# Mutating a nanobody against head decoration protein

The target is head decoration protein, a type of protein that sits on the outside of bacteriophage capsids.

Target sequence: MTVLTMSPTRGDLLKYELNASYCREAVTLKAGTNYALGSVLGRITASGKYRLSPDAEVVGDEGAEVATAVLIEAVDATAGDRTGLVVARGPAIVSKAALVFDASVDDAAKTAVKHAELSSAGIVPRDTA

Starting nanobody sequence: QVQLAESGGGLVQPGGSLRLSCSASGGILSIFAMGWYRQAPGKQRELVASIQLEPLEITNYADSVKGRFTISRDNVEKRVYLEMNNLKPEDTAVYYCNAYIDDEEYWGQGTQVTVSS

Computed backbone of the complex, before any changes:
């Protein structure tokens, strides 16, 4: 039995937010990645740009290893920096199933760390229908 | 069925104080967040203050009320308060309790606050 992978919508990802004007932010996404909706992002301290939050510190991208935002639209930044709309603060609830992680976040323990980091920002991942 | 009840509104002179209360009742398992919005005649509803309860308490305030208003909760009774100090005529509005409880959003019916001489 194959379950088709359906592209998640914003409604599949973002289950609750207090106020769109308060919780959402336009940010710069670092070039080199085709970011899916639901991408778990961290902020690079030196540039203020966001990238997929890696499991551990990456030289040159320090700071991004702490997950702080979730992308709520797909953005193809492969060829250059692009603006993306994120949930950057809570109160907000996102679906765990809709989250997309950097390749370095490749097991349950690493995923749990990202969930805890998002929760500390007020963006609470949940198992929601 | 979950219900929200606001109380504490009224008429007050400029510089005065009021305390709004919002109580959540019904078969409630968990409360994620509660807060207050207000709507003055002819204006859009705006966030006043919120308190997120999970995973830990985080409070937020509109810039227009910072330093004058304080949101807090009663840990025992599933209730939040909005302490409103140094009230100004521009704070006149219907104040609505909002809550996200058991994965659903609820609104109260509103309580009038009028700041006038």
């Amino acid at each position: 039995m194959t379950v088709l992978t359906m592209s998640p919508t914003r409604g599949d990802l973002l289950k609750y937010e207090l106020n769109a004007s308060y919780c959402r932010e336009a940010v710069t996404l670092k070039a080199g990645t085709n970011y899916a909706l639901g991408s778990v992002l961290g902020r690079i301290t030196a540039s203020g740009k966001y990238r997929l939050s890696p499991d551990a510190e990456v030289v040159g991208d320090e700071g991004a290893e702490v997950a702080t935002a979730v992308l709520i639209e797909a953005v193809d930044a492969t060829a250059g920096d692009r603006t993306g709309l994120v949930v950057a603060r809570g109160p907000a609830i996102v679906s765990k199933a809709a989250l997309v992680f950097d390749a370095s976040v490749d097991d349950a323990a690493k995923t749990a760390v990202k969930h805890a980091e998002l929760s500390s920002a007020g963006i609470v991942p949940r198992d929601t229908a | 069925q979950v219900q929200l009840a606001e109380s504490g509104g009224g008429l007050v002179q400029p510089g005065g104080s009021l305390r709004l209360s919002c109580s959540a009742s019904g078969g409630i398992l968990s409360i994620f967040a509660m807060g207050w919005y207000r709507q003055a005649p002819g204006k859009q509803r705006e966030l006043v203050a919120s308190i997120q309860l999970e995973p830990l308490e985080i409070t937020n305030y509109a810039d227009s009320v910072k330093g004058r208003f304080t949101i807090s909760r009663d840990n025992v009774e599933k209730r939040v308060y909005l302490e409103m100090n140094n009230l100004k005529p521009e704070d006149t509005a219907v104040y609505y309790c909002n809550a996200y409880i058991d994965d659903e959003e609820y609104w109260g019916q509103g309580t009038q606050v009028t700041v006038s001489s």

The site on the target draws on strand residues Y16, E17, A92, I93, V124 and R126, loop residues L18, N19, G90, P91 and G122, and helical residues Y22, S119 and S120. Numbering runs sequentially along each chain and follows no antibody scheme.

Every structure and outcome here is computed, with a prediction model's interface score judging each mutant in place of an assay. Each mutant is made from and compared with the parent sequence, meaning the best design so far.

## Mutant 1: E54->L and Y100->H

Binder E54, in CDR2, forms a salt bridge with target R126, and binder Y100, in CDR3, rests against target Y16 and I93. With both replaced, predicted affinity decreases. The model cannot place this mutant reliably. Losing the charge pair or the tyrosine surface could be responsible, and neither mutation is kept.

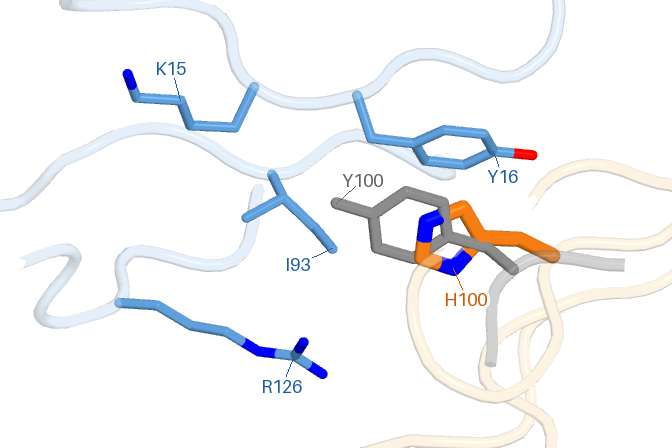
Y100->H near target K15, Y16, I93 and R126, with the old side chain gray, the new one orange and target residues blue. In every panel, a dashed line is a polar contact in that particular model; the text follows the consensus of the predictions, so the two can differ.

## Mutant 2: A33->H and E105->R

In the binder, A33 of CDR1 touches target P91, while E105 of CDR3 only grazes target Y16. Computed binding goes up sharply.

H33 hydrogen-bonds to target Y16 and lies against Y16, L18 and P91. R105 lies along target Y16 and hydrogen-bonds both to it and to the backbone of E17 and L18. Binder Y100 loses its contact with target I93. The longer side chains probably reach polar groups that were unused, though their shares of the gain cannot be separated. Both mutations enter the parent sequence.

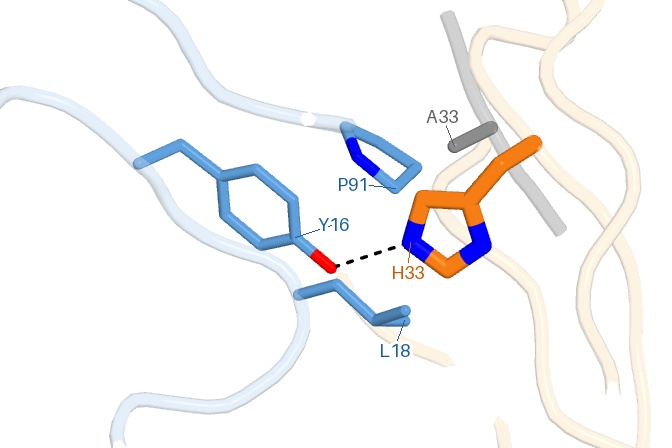
A33->H with target Y16, L18 and P91.

## Mutant 3: L56->N and Y100->W

Binder L56, in CDR2, brushes target S120, and binder Y100 leans on target Y16. This mutant is far inferior by the score. N56 makes no lasting contact, while W100 touches target Y16 and I93. The added contact does not explain the loss, which could come from either mutation.

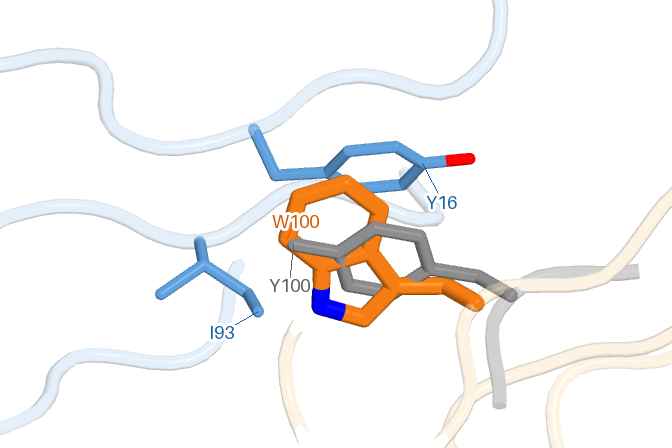
Y100->W beside target Y16 and I93.

## Mutant 4: E54->W

The binder's E54, paired with target R126, now changes alone. Predicted affinity decreases steeply, and no dependable binding arrangement emerges. Tryptophan, like the earlier leucine, removes a negative charge facing an arginine. That is a likely cost, and its bulk may add another.

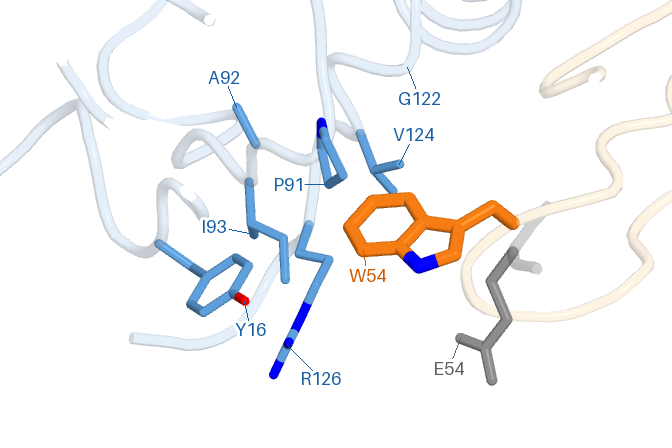
E54->W with the target surface that includes P91, G122, V124 and R126.

## Mutant 5: D103->S

Binder D103, in CDR3, also forms a salt bridge with target R126. Computed binding goes down a long way with serine here. The placement of the nanobody becomes uncertain, but the result suggests that a short, neutral hydroxyl cannot replace the carboxylate, even with binder E54 still present.

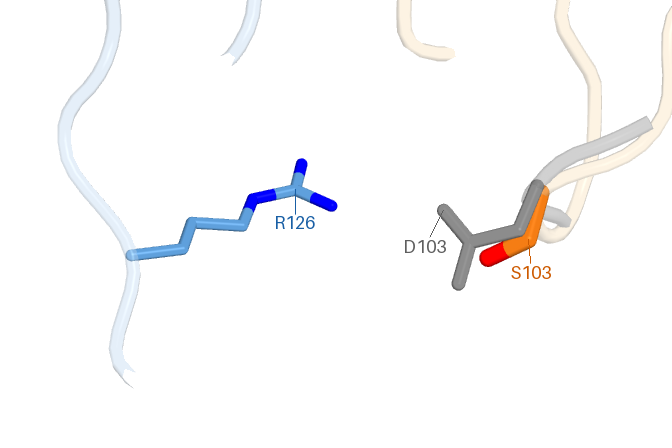
D103->S near target R126, with the mutant laid onto the pose of the parent sequence.

## Mutant 6: N98->V and Y100->I

Within the binder's CDR3, N98 just reaches target L18 and Y100 sits against target Y16. By the score, the pair is much inferior to the parent sequence. There is no trustworthy complex to inspect. Both new side chains branch close to the backbone and might disturb the loop, but neither can be singled out.

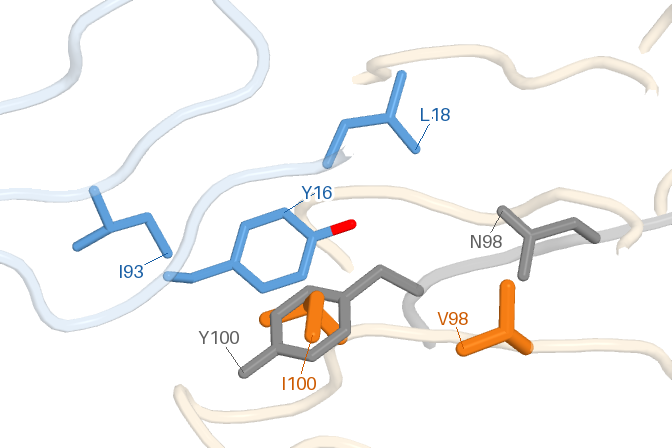
N98->V and Y100->I with target Y16, L18 and I93.

## Mutant 7: N98->T

This mutation changes only binder N98, with its faint contact to target L18. Predicted affinity decreases. T98 has no consistent partner on the target, although binder Y37 gains a hydrogen bond to target N19. The contacts say little about the decline; asparagine may help shape CDR3 in a way that branched residues do not.

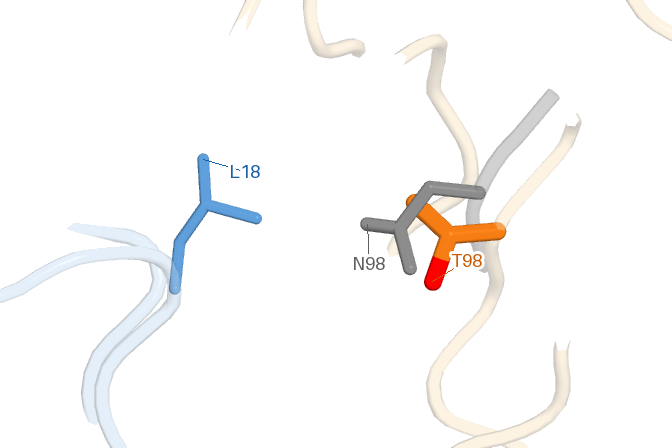
N98->T near target L18.

## Mutant 8: F32->Y and P55->A

Binder F32, in CDR1, nestles among target Y16, P91, A92, I93 and V124, and binder P55, in CDR2, meets target S119. The result is a large decrease in predicted affinity, with no clear docking position. A hydroxyl may be unwelcome in that mostly nonpolar patch, or losing proline may loosen CDR2.

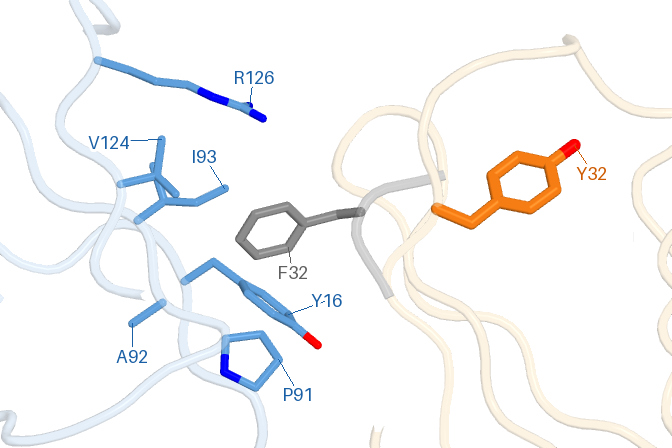
F32->Y laid onto the pose of the parent sequence, among target Y16, P91, A92, I93, V124 and R126.

## Mutant 9: R105->Y

Binder R105 lies along target Y16 and hydrogen-bonds to it and to the backbone of E17 and L18. Computed binding goes down sharply. Y105 keeps contact with target Y16 but makes none of those hydrogen bonds, and binder Y100 regains target I93. Nonpolar contact apparently cannot make up for arginine's reach and hydrogen-bond donors.

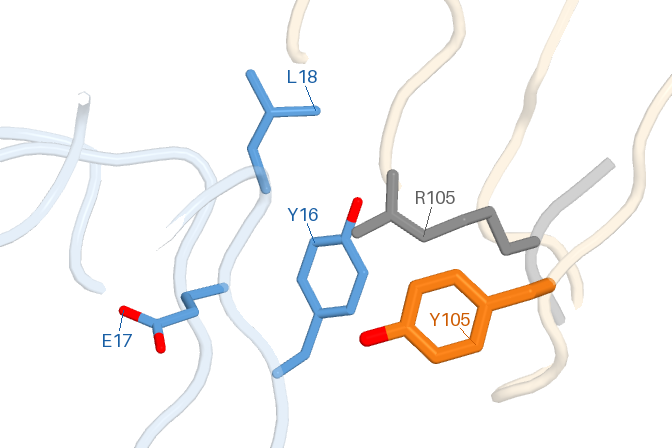
R105->Y with target Y16, E17 and L18.

## Mutant 10: I58->F

In the binder's CDR2, I58 skims target S119, S120, A121 and G122. Phenylalanine proves far inferior by the score. F58 presses on target G122, and binder Y100 again picks up target I93. These contacts leave the loss unexplained, though the rigid ring may fit poorly so near the target backbone.

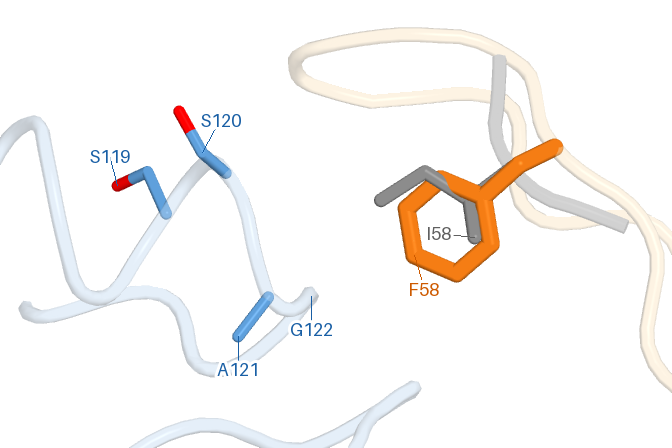
I58->F beside target S119, S120, A121 and G122.

## Mutant 11: Y100->L and R105->Q

Binder Y100 and R105 both contact target Y16, and R105 also hydrogen-bonds along the target's Y16 to L18 stretch. Predicted affinity decreases. L100 still meets Y16, whereas Q105 hardly reaches it. The missing hydrogen bonds are a plausible cause, although the leucine may contribute.

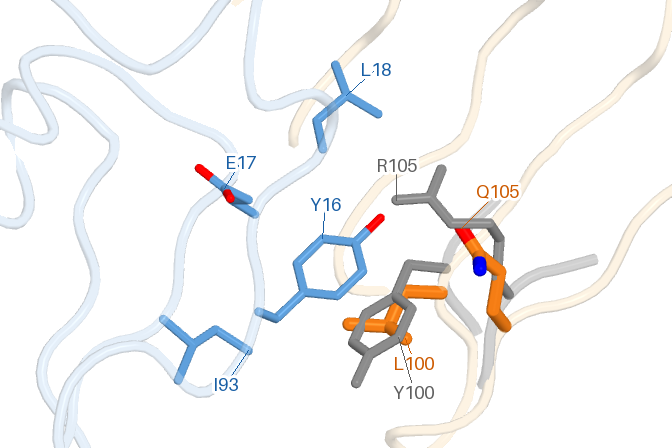
Y100->L and R105->Q with target Y16, E17, L18 and I93.

## Mutant 12: H33->F

Binder H33 hydrogen-bonds to target Y16 and fits against Y16, L18 and P91. With phenylalanine, computed binding goes down heavily, and the model settles on no convincing complex. The new ring is larger and lacks histidine's nitrogens, suggesting that this position favors a compact, hydrogen-bonding ring.

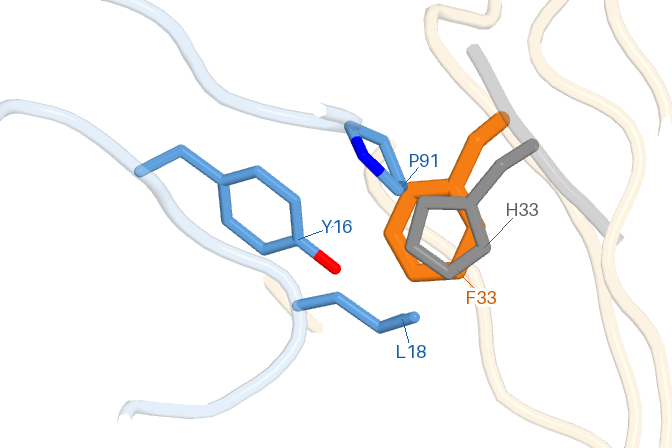
H33->F with target Y16, L18 and P91.

## Mutant 13: Y100->F and R105->M

These mutations remove the hydroxyl of binder Y100, which touches target Y16, and the charged tip of binder R105, which bonds to target Y16, E17 and L18. The mutant is inferior by the score. F100 and M105 both lie against Y16, without hydrogen bonds. As with the other replacements of R105, lost polar contacts are a likely reason, though the effect of F100 is not isolated.

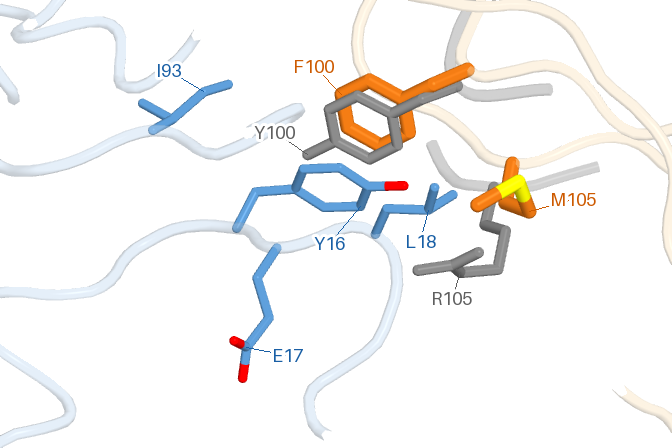
Y100->F and R105->M with target Y16, E17, L18 and I93.

## Mutant 14: Q52->M

Binder Q52, in CDR2, touches target P91 and G122 and hydrogen-bonds to the G122 backbone. Predicted affinity increases.

M52 gives up that bond, stays against both residues and extends to target V124. Nearby, binder P55 shifts from target S119 to V124, and binder L56 settles against S119. A flexible, nonpolar chain probably suits this hydrophobic patch well enough to outweigh the lost bond. M52 joins the parent sequence.

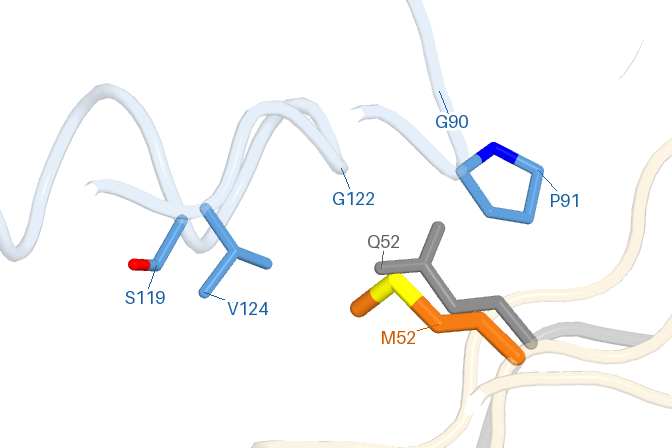
Q52->M with target G90, P91, S119, G122 and V124.

## Mutant 15: S50->W

The small binder residue S50, in CDR2, contacts target L18. Computed binding goes up.

W50 spans target L18, Y22, G90 and P91 and hydrogen-bonds to Y22. Binder Y37 trades its hydrogen bond to the target L18 backbone for one to N19, while binder H33 and M52 lose touch with target L18 and P91, respectively. The indole likely fills space that serine leaves empty, repaying those losses. W50 is carried forward.

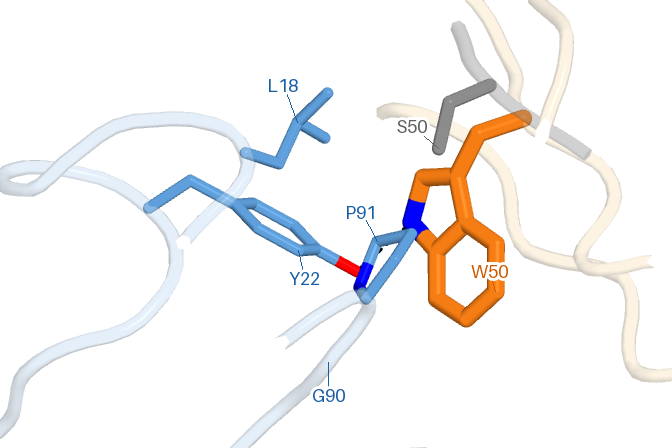
S50->W with target L18, Y22, G90 and P91.

## Mutant 16: Y100->S

In the current parent sequence, binder Y100 covers target Y16 and I93. Serine is inferior by the score. S100 retains the Y16 contact but falls short of I93. Because position 100 changes alone here, the result suggests that the ring's surface contributes in its own right.

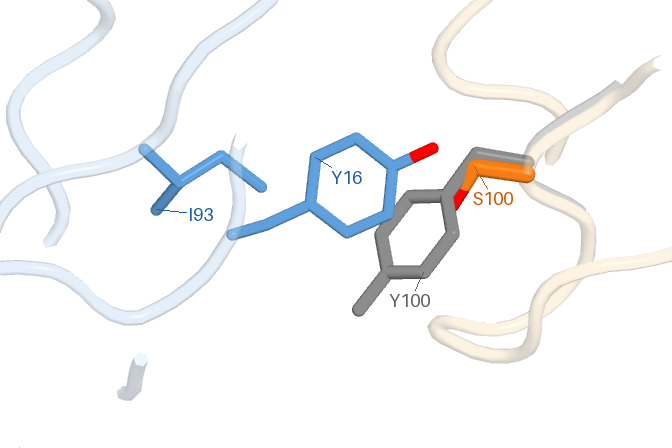
Y100->S beside target Y16 and I93.

## Mutant 17: F32->W

Binder F32 still occupies the patch formed by target Y16, P91, A92, I93 and V124. Predicted affinity decreases greatly, and the model finds no reliable fit. Together with the mutant carrying tyrosine here, this suggests a snug site with little room beyond a phenyl ring.

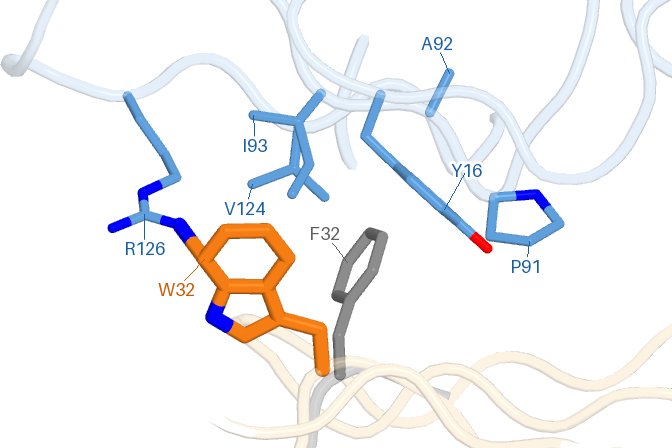
F32->W among target Y16, P91, A92, I93, V124 and R126.

## The resulting design: A33->H, S50->W, Q52->M and E105->R

Mutant 15 is the best design overall. It is far superior to the starting nanobody by the score, and its interface is predicted with confidence.

Final sequence: QVQLAESGGGLVQPGGSLRLSCSASGGILSIFHMGWYRQAPGKQRELVAWIMLEPLEITNYADSVKGRFTISRDNVEKRVYLEMNNLKPEDTAVYYCNAYIDDERYWGQGTQVTVSS

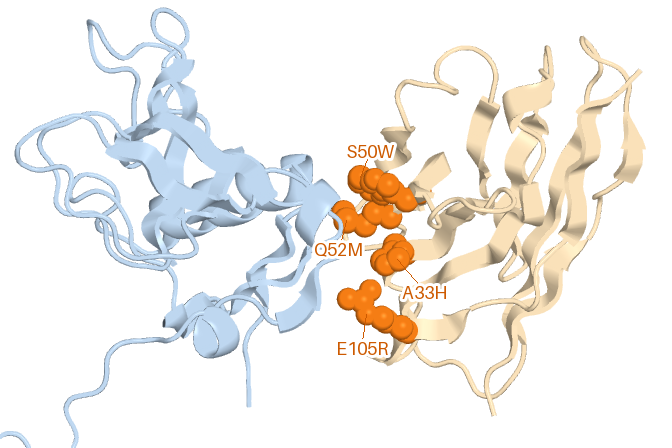
The whole final complex, with the target pale blue, the binder pale orange and side chains that differ from the start as orange spheres.

## What this target wants from a binder

The predictions favor hydrogen-bonding partners along the target's Y16 to L18 stretch. A histidine at binder position 33 engages Y16, and an arginine at 105 reaches both Y16 and the adjoining backbone. Target R126 calls for a negative charge, supplied by binder D103. Binder E54 also looks worth keeping, although its salt bridge is not among the final contacts.

On the nonpolar surface, the predictions favor side chains matched to the available room: phenylalanine at binder position 32 against target P91 to I93, methionine at 52 toward V124, tryptophan at 50 across L18 and Y22, and tyrosine at 100 over Y16 and I93. The binder's framework also takes part, with Y37 bonding to target N19, N60 bonding to Y22, and L47 touching L18 and Y22.

The predictions argue against enlarging binder F32 or I58, neutralizing D103, replacing N98 with a branched residue, or stripping the hydrogen-bonding groups from H33 and R105. Extra bulk is favored only where the target appears to have space for it.